The target is a dynein light chain from Sesamum, and the binder is a nanobody (VHH). The site is a largely helical surface on which methionine, valine and tyrosine side chains lie among polar and charged ones. All structures and binding outcomes described here are inferred by computation, and none is measured.

Target sequence: MSDYASITSAAQSRGKQVDVKLVEMKRDMMDDAINIAVDALSMFSVHQDVAEYMKKMFDKKHGAPWHCIVGHYFGSYVSHEKDSFIYFHVDNTAVLLYKSGVIVRG

Starting nanobody sequence: QVQLVESGGGLVRTGGSLRLSCAASGSVSGASPMKWYRQAPGLQREWIATILEKPRPYYASSVEGRFTGSRENEETVYLYLNNLEPEDTAVYYCEVVLKDDYDFYWGQGTQVTVSS

Predicted complex (target, then binder):
């Protein structure tokens, strides 16, 4: 079995089991993603509200455009920018967060 | 516009205690997360506590049982640091997030130094 699970994420999320499944992201940004996800799951019961919070916070903190999908299971395959991708679980909730695309001014 | 001011840091011996405060100017609802972070020299910023009106505060495992957060009102939170150890030496910052527009604010921090 791979020793992929993030050693710092589980320690930082007391009372929630955090399991990082795949990451291409620097550690400070990964810690932000997990921390903000725990906040969002504490504040909102609807997964779409969690995803909106995650995406908008990351746009503000780390530069747009970010995308976030939250659910219990889903398949995904996405293109993303360098060092801008994480897929993780908080308990039974899967969170996909990545940066991809160009903001087109209209 | 929100400005945050952290205070209460200082020099303390191992095993000692401090109370940090974070005061926000401007409108901050009790539902906005107010968070504590710390940054030791040469290390990345570390989240340590999140304080909401509800649910109760939650903490990083590195400080759980030793640190306690509380909220006095919508503008002011405290972090009680107990049983301090040299590895707790850091600049401590608070952060607030405004849920309606997702702006975030943090201050310049307060230094905590724990001597042997």
């Amino acid at each position: 079995m791979s020793d992929y699970a993030s050693i710092t994420s589980a320690a930082q999320s007391r009372g929630k089991q955090v399991d990082v499944k795949l990451v291409e992201m620097k550690r400070d940004m990964m810690d932000d993603a997990i921390n903000i996800a725990v906040d969002a799951l504490s504040m909102f019961s609807v997964h779409q509200d969690v995803a909106e919070y995650m995406k908008k916070m990351f746009d503000k903190k780390h530069g747009a455009p970010w995308h976030c999908i939250v659910g219990h299971y889903f398949g995904s395959y996405v293109s993303h920018e360098k060092d801008s991708f994480i897929y993780f679980h908080v308990d039974n909730t899967a969170v996909l967060l990545y940066k991809s695309g160009v903001i087109v001014r209209g | 516009q929100v400005q945050l001011v952290e205070s209460g840091g200082g020099l303390v011996r191992t095993g000692g205690s401090l109370r940090l405060s974070c005061a926000a100017s401007g409108s901050v609802s009790g539902a906005s997360p107010m968070k504590w972070y710390r940054q030791a020299p040469g290390l990345q910023r570390e989240w340590i506590a999140t304080i909401l009106e509800k649910p109760r505060p939650y903490y990083a495992s590195s400080v759980e049982g030793r640190f306690t957060g509380s909220r006095e009102n919508e503008e002011t939170v405290y972090l009680y640091l107990n049983n301090l150890e040299p590895e707790d030496t850091a600049v401590y910052y608070c952060e607030v997030v405004l849920k309606d527009d997702y702006d975030f604010y943090w201050g310049q921090g307060t230094q905590v130094t724990v001597s042997s």

Numbering is sequential along each chain and follows no antibody scheme. In the starting model, CDR1, CDR2 and framework Trp47 meet the target between Asn35 and Met43, while CDR3 covers target Tyr53, Lys56, Met57, Lys60 and Lys61. Each trial changes the best nanobody so far, called the template, and is judged against it.

Trial 1 changes lysine 35 to leucine in CDR1. The lysine forms a hydrogen bond with target Asn35 and a salt bridge with Asp39. The variant is expected to be a far weaker binder and is dropped. It cannot be placed reliably on the target, probably because leucine offers neither a charge nor a side-chain donor to these polar partners.

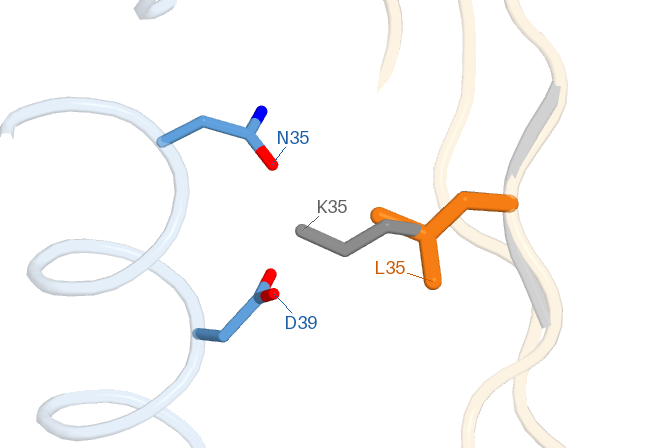
Lysine 35 (old side chain, gray) to leucine (new, orange), overlaid on the template's pose beside target Asn35 and Asp39 (blue). Throughout, dashed lines are the polar contacts of just the one model drawn; the description keeps to bonds found in a majority of the models.

Trial 2 changes threonine 50 to tyrosine, at a CDR2 position that only grazes target Asn35 and Asp39. This is predicted to be very harmful, and the threonine stays. No dependable binding mode emerges, which may mean that a large ring has no room here.

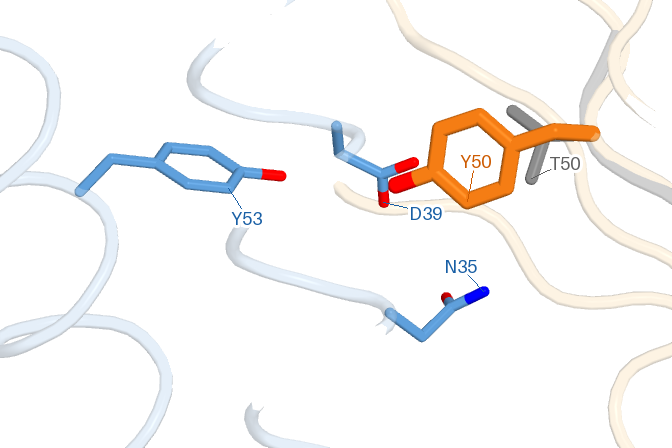
Threonine 50 to tyrosine, overlaid on the template's pose, with target Asn35, Asp39 and Tyr53.

Trial 3 changes lysine 35 to asparagine, again replacing the partner of target Asn35 and Asp39. The result is a much poorer predicted binder and is set aside. Its placement is uncertain. Asparagine can donate hydrogen bonds but is short and neutral, so polarity alone seems insufficient.

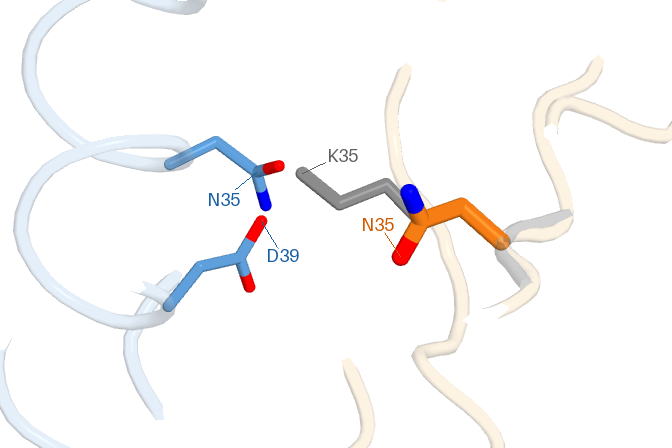
Lysine 35 to asparagine, overlaid on the template's pose, with target Asn35 and Asp39.

Trial 4 combines leucine 52 to phenylalanine in CDR2 with aspartate 101 to serine in CDR3. The leucine has no consistent target contact, and the aspartate brushes target Lys60. This variant is expected to be a stronger binder and becomes the template. Phe52 lies against target Asp39, Ser42 and Met43, while Ser101 remains peripheral. Elsewhere, binder Lys99 meets target Phe44, binder Tyr102 adds a hydrogen bond to target Glu52 and contact with Lys60, and binder Pro33 leaves target Met43. The ring plausibly covers surface that leucine misses, although the two changes are not separated here.

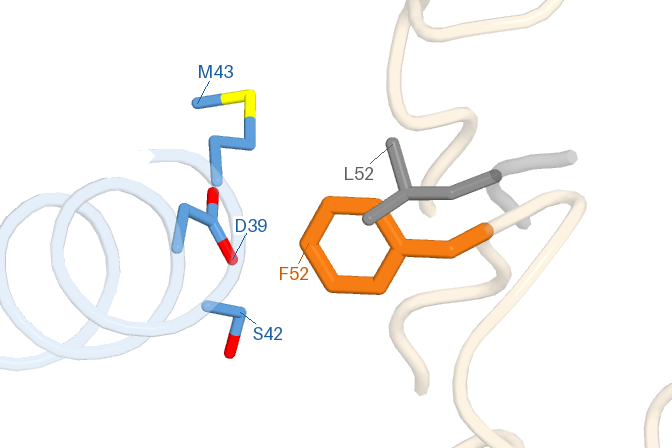
Leucine 52 to phenylalanine, with target Asp39, Ser42 and Met43.

Trial 5 changes lysine 35 to arginine, where the template has a salt bridge to target Asp39. Predicted binding is far weaker, so lysine is kept. The complex has no well-defined arrangement despite the conserved charge, suggesting that the longer side chain and its broad guanidinium group fit poorly.

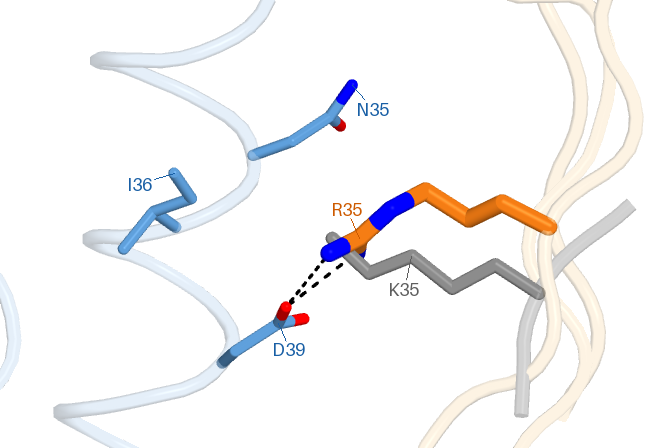
Lysine 35 to arginine, with target Asn35, Ile36 and Asp39.

Trial 6 changes valine 97 to serine and tyrosine 102 to glutamine, both in CDR3. The valine rests on target Met57, while the tyrosine hydrogen-bonds to target Glu52 and lies against Tyr53, Lys56, Met57 and Lys60. Together the changes are predicted to be very harmful, and neither is retained. The nanobody no longer docks convincingly. Loss of nonpolar surface around target Met57 is a likely cause, but each position's share is unknown.

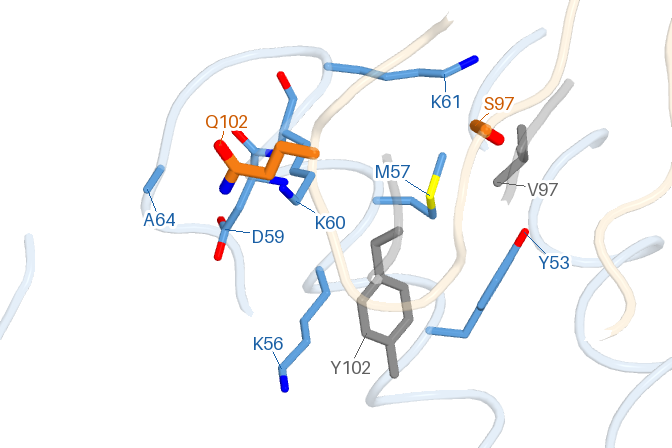
Valine 97 to serine and tyrosine 102 to glutamine, overlaid on the template's pose, with target residues including Tyr53, Lys56, Met57 and Lys60.

Trial 7 changes lysine 99 to valine in CDR3, where the lysine leans on target Met43 and Phe44. The variant is a better predicted binder and takes over as the template. Val99 only skims target Met43 and Tyr53, but binder Pro33 regains target Met43 and binder Val97 reaches target Tyr53. A compact, uncharged residue may let its neighbours settle onto this nonpolar patch.

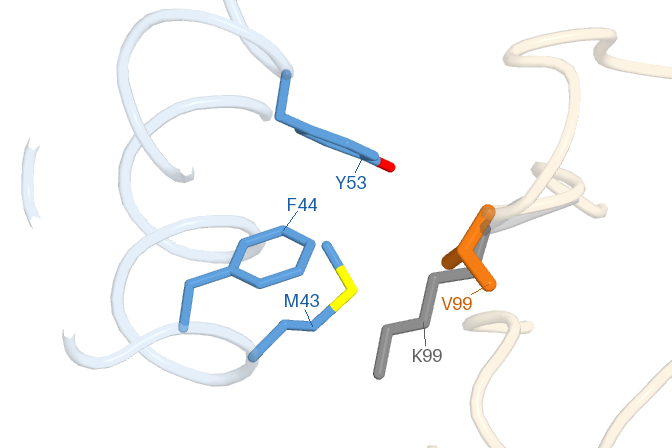
Lysine 99 to valine, with target Met43, Phe44 and Tyr53.

Trial 8 changes proline 33 to valine, at a CDR1 position in contact with target Met43. The change is predicted to be helpful and is carried forward. Val33 keeps that contact, binder Tyr58 gains contact with target Arg14, and the backbone of binder Tyr59 hydrogen-bonds to target Ser13. In exchange, Tyr58 loses a hydrogen bond to the backbone of target Asp39, and binder Val97 leaves target Tyr53. Removing proline's backbone constraint may allow a small, favorable reseating.

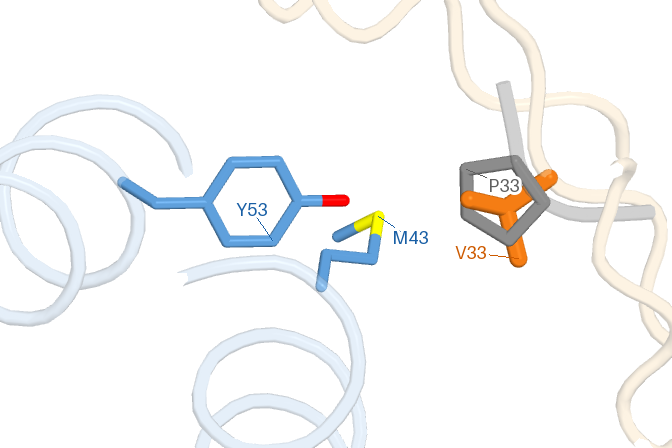
Proline 33 to valine, with target Met43 and Tyr53.

Trial 9 changes phenylalanine 52 to lysine, replacing the ring that covers target Asp39, Ser42 and Met43. A much weaker binder is expected, and the template stands. Lys52 hydrogen-bonds to target Ser42 but forms no salt bridge with Asp39. That polar contact apparently cannot replace the ring's broad packing.

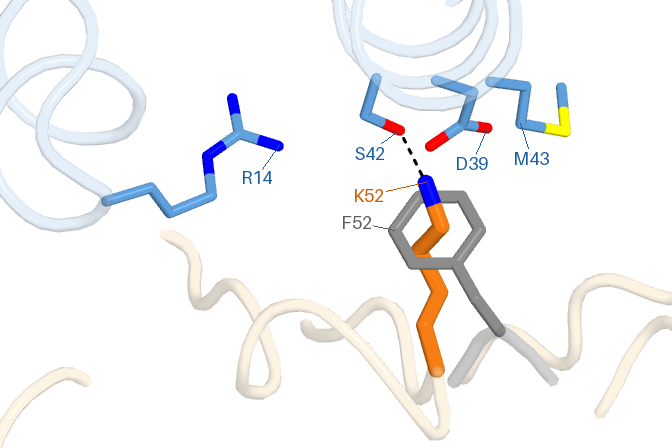
Phenylalanine 52 to lysine, with target Arg14, Asp39, Ser42 and Met43.

Trial 10 changes aspartate 103 to glutamate in CDR3. The aspartate forms a salt bridge with target Lys60. The change is predicted to be harmless but brings no gain, so it is not adopted. Glu103 makes only glancing contact with that lysine, which suggests that the salt bridge contributes little.

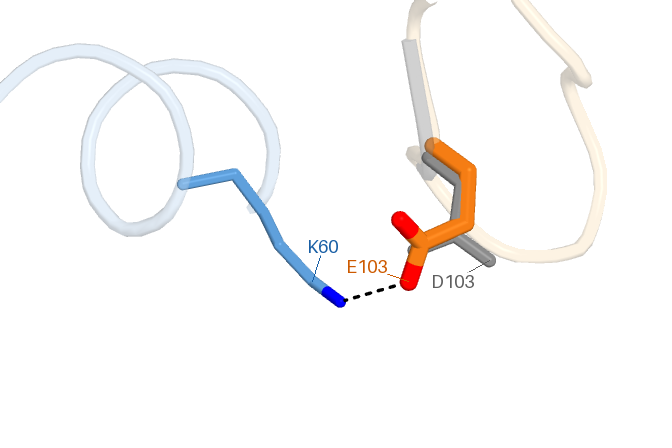
Aspartate 103 to glutamate, with target Lys60.

Trial 11 changes tyrosine 58 to lysine in CDR2. The tyrosine sits against target Arg14 and Val38 and hydrogen-bonds to target Asp39 and the backbone of Asn35. Predicted binding is about the same, and the template is unchanged. Lys58 lightly touches target Arg14, Lys16, Val38 and Ser42, and binder Tyr59 loses its bond to target Ser13. Binder Glu64, however, now lies against target Arg14 and forms a salt bridge with it, which may offset the losses.

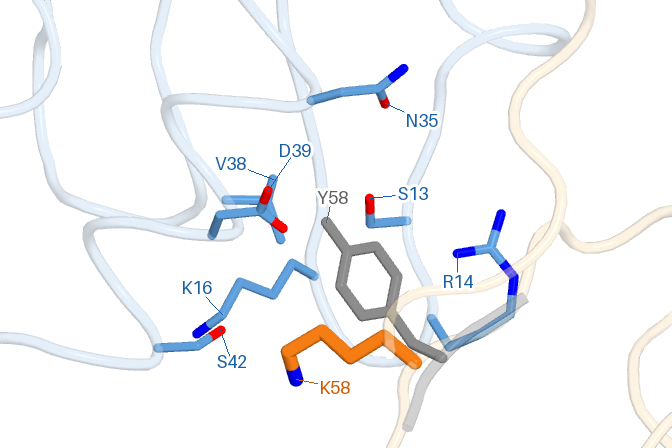
Tyrosine 58 to lysine, with target residues including Arg14, Asn35, Val38 and Asp39.

Trial 12 pairs proline 57 to alanine in CDR2 with glutamate 95 to aspartate in CDR3. The proline grazes target Arg14, and the glutamate forms a salt bridge with target Lys61. This is a far poorer predicted binder and is discarded. Neither new residue holds a target contact, and the nanobody shifts, separating its Trp47, Phe52 and Tyr58 from target Asn35, Asp39 and Val38, respectively. The shorter acid may fail to reach the lysine, though losing the proline could also alter CDR2.

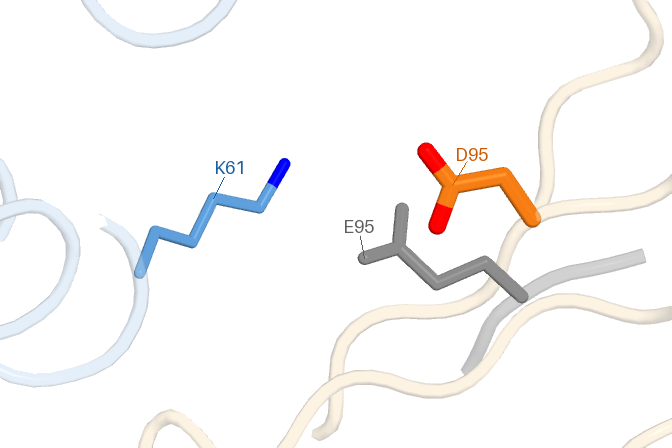
Glutamate 95 to aspartate, with target Lys61.

Trial 13 changes phenylalanine 52 to leucine and aspartate 103 to histidine. The ring contacts target Asp39, Ser42 and Met43, and the aspartate pairs with target Lys60. The combination is predicted to be very harmful and is not kept. Leu52 just reaches target Ser42, while His103 rests against target Lys60 and hydrogen-bonds to it. Lost ring packing is a plausible cause, consistent with trial 4, but a cost from histidine cannot be excluded.

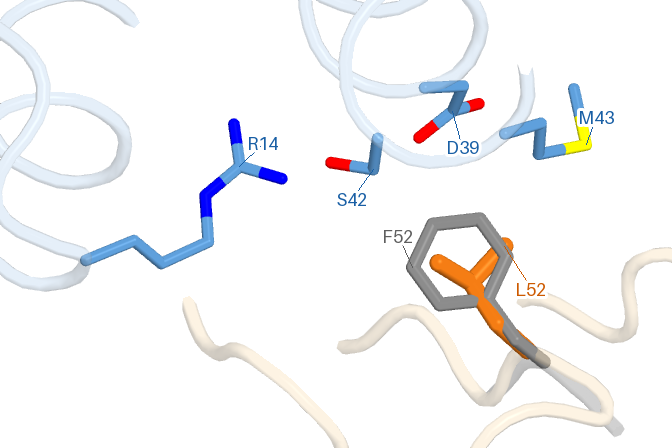
Phenylalanine 52 to leucine, with target Arg14, Asp39, Ser42 and Met43.

Trial 14 changes phenylalanine 104 to asparagine in CDR3, where the ring lies along target Lys60 and Lys61. The variant is expected to be a much weaker binder, so Phe104 remains. Asn104 has no lasting contact with the target. Lysines carry hydrocarbon stems beneath their charges, and a ring probably covers these better than a small amide can.

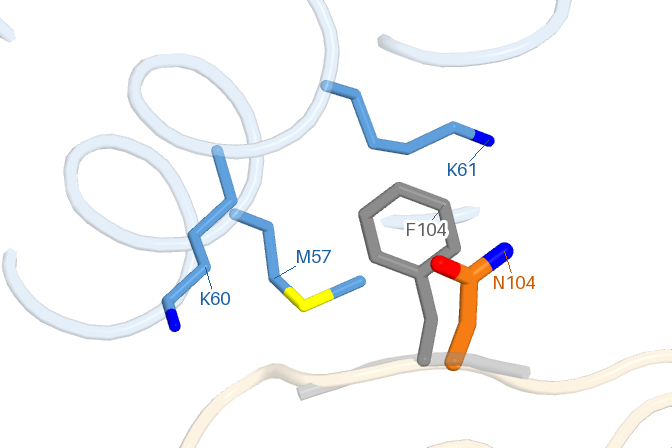
Phenylalanine 104 to asparagine, with target Met57, Lys60 and Lys61.

Trial 15 changes phenylalanine 52 to asparagine, at the contact with target Asp39, Ser42 and Met43. It gives a poorer predicted binder, which is dropped. Asn52 does not consistently engage the target, presumably being too small and polar to stand in for the ring.

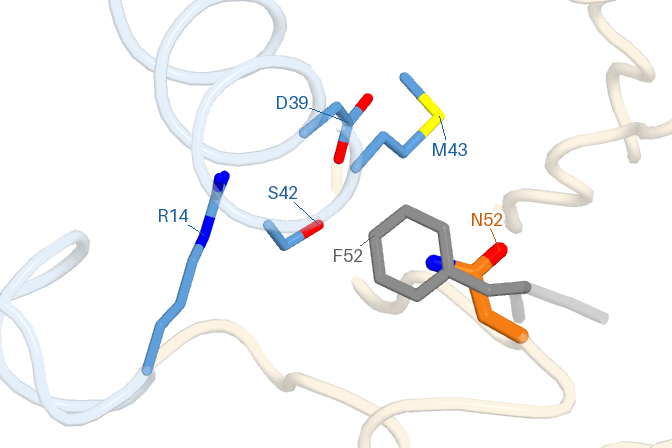
Phenylalanine 52 to asparagine, with target Arg14, Asp39, Ser42 and Met43.

Trial 16 combines phenylalanine 52 to asparagine with proline 55 to serine. The ring covers target Asp39, Ser42 and Met43, and the proline brushes target Arg14 and Ser42. The pair is predicted to be harmful, leaving the template in place. Asn52 now hydrogen-bonds to target Ser42, and Ser55 keeps the proline's faint contacts. The outcome resembles that of asparagine alone, so the missing ring probably explains it.

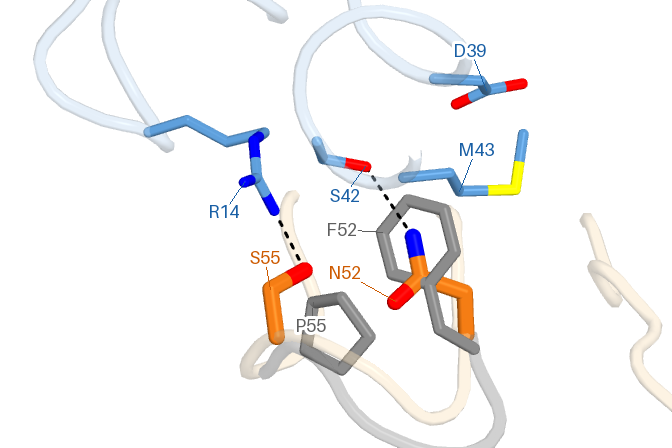
Phenylalanine 52 to asparagine and proline 55 to serine, with target Arg14, Asp39, Ser42 and Met43.

Trial 17 changes phenylalanine 104 to aspartate, at the position lying against target Lys60 and Lys61. A far poorer predicted binder results and is set aside. Asp104 scarcely reaches target Lys61 and forms no salt bridge, and binder Tyr59 loses its backbone bond to target Ser13. As with asparagine, lost packing seems responsible, and a complementary charge does not make up for it.

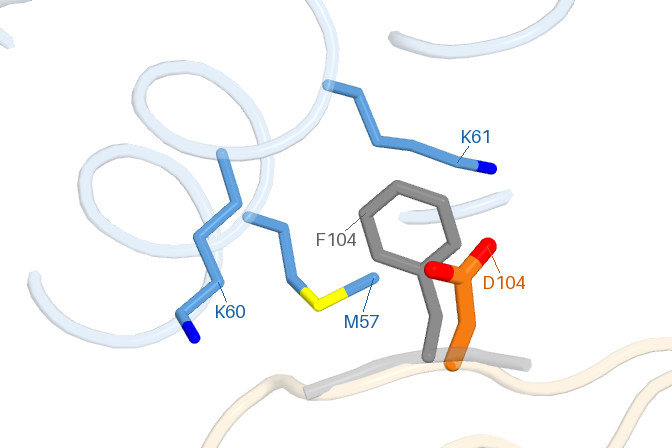
Phenylalanine 104 to aspartate, with target Met57, Lys60 and Lys61.

Trial 18 changes phenylalanine 52 to arginine and tyrosine 102 to phenylalanine. Phe52 meets target Asp39, Ser42 and Met43, while Tyr102 hydrogen-bonds to target Glu52 and nestles among Tyr53, Lys56, Met57 and Lys60. The variant is expected to be a far weaker binder and is not adopted. Arg52 hydrogen-bonds to target Ser42, and Phe102 keeps the tyrosine's packing without its hydrogen bond. Binder Trp47 gains contact with target Ile7, while binder Val33 and Tyr59 lose target Met43 and Ser13, respectively. The resemblance to lysine in trial 9 implicates position 52, but the missing hydroxyl at 102 may also matter.

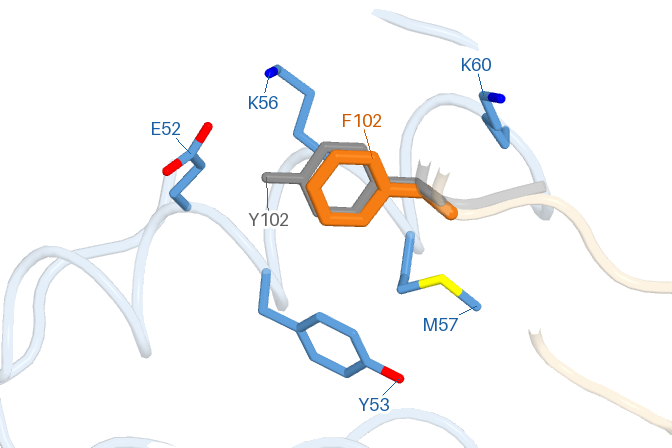
Tyrosine 102 to phenylalanine, with target Glu52, Tyr53, Lys56, Met57 and Lys60.

Trial 19 changes phenylalanine 52 to tyrosine, adding a hydroxyl to the ring that lies on target Asp39, Ser42 and Met43. The change is predicted to be harmful, and phenylalanine is retained. Tyr52 preserves the packing and hydrogen-bonds to target Asp39, but binder Tyr58 loses its own bond to that residue. The hydroxyl may pay the cost of leaving water only to displace an existing interaction.

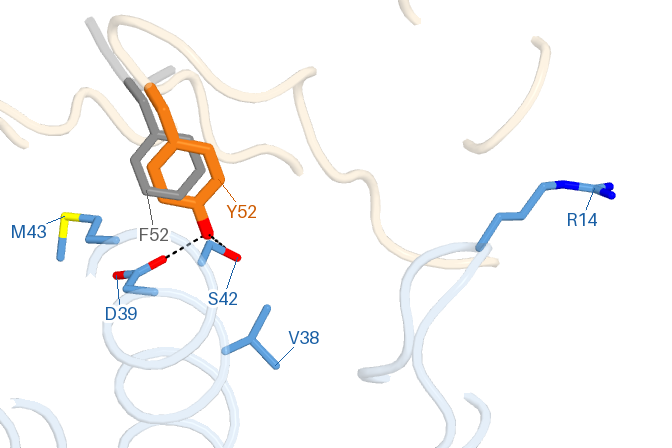
Phenylalanine 52 to tyrosine, with target Arg14, Val38, Asp39, Ser42 and Met43.

The best design overall is the template from trial 8, which carries proline 33 to valine, leucine 52 to phenylalanine, lysine 99 to valine and aspartate 101 to serine. It is expected to be a far stronger binder than the starting nanobody, and its interface is modelled with confidence.

Final nanobody sequence: QVQLVESGGGLVRTGGSLRLSCAASGSVSGASVMKWYRQAPGLQREWIATIFEKPRPYYASSVEGRFTGSRENEETVYLYLNNLEPEDTAVYYCEVVLVDSYDFYWGQGTQVTVSS

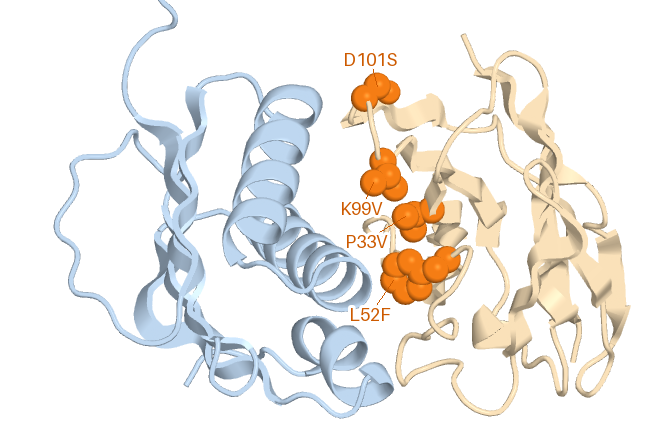
The whole final complex, with the target pale blue, the binder pale orange and the side chains that differ from the start as orange spheres.

Against this target, the predictions favor aromatic packing alongside precisely fitted charges. Binder position 35 calls for lysine facing target Asn35 and Asp39, with leucine, asparagine and even arginine strongly disfavored. Phenylalanine is preferred at 52, over target Asp39, Ser42 and Met43, and at 104, along target Lys60 and Lys61. Valines suit positions 33 and 99, near target Met43. The predictions also support keeping binder Val97 and Tyr102 around target Met57, and binder Glu95 opposite target Lys61, although that evidence comes only from paired changes.

There is more latitude at binder positions 58 and 103, where lysine and glutamate, respectively, leave predicted binding about the same. The changes to avoid are a bulky ring at 50, a hydroxyl on the ring at 52, and polar or charged replacements for either Phe52 or Phe104. At those two phenylalanines, neither a new hydrogen bond nor a nearby opposite charge is predicted to repay the loss of a well-fitted ring.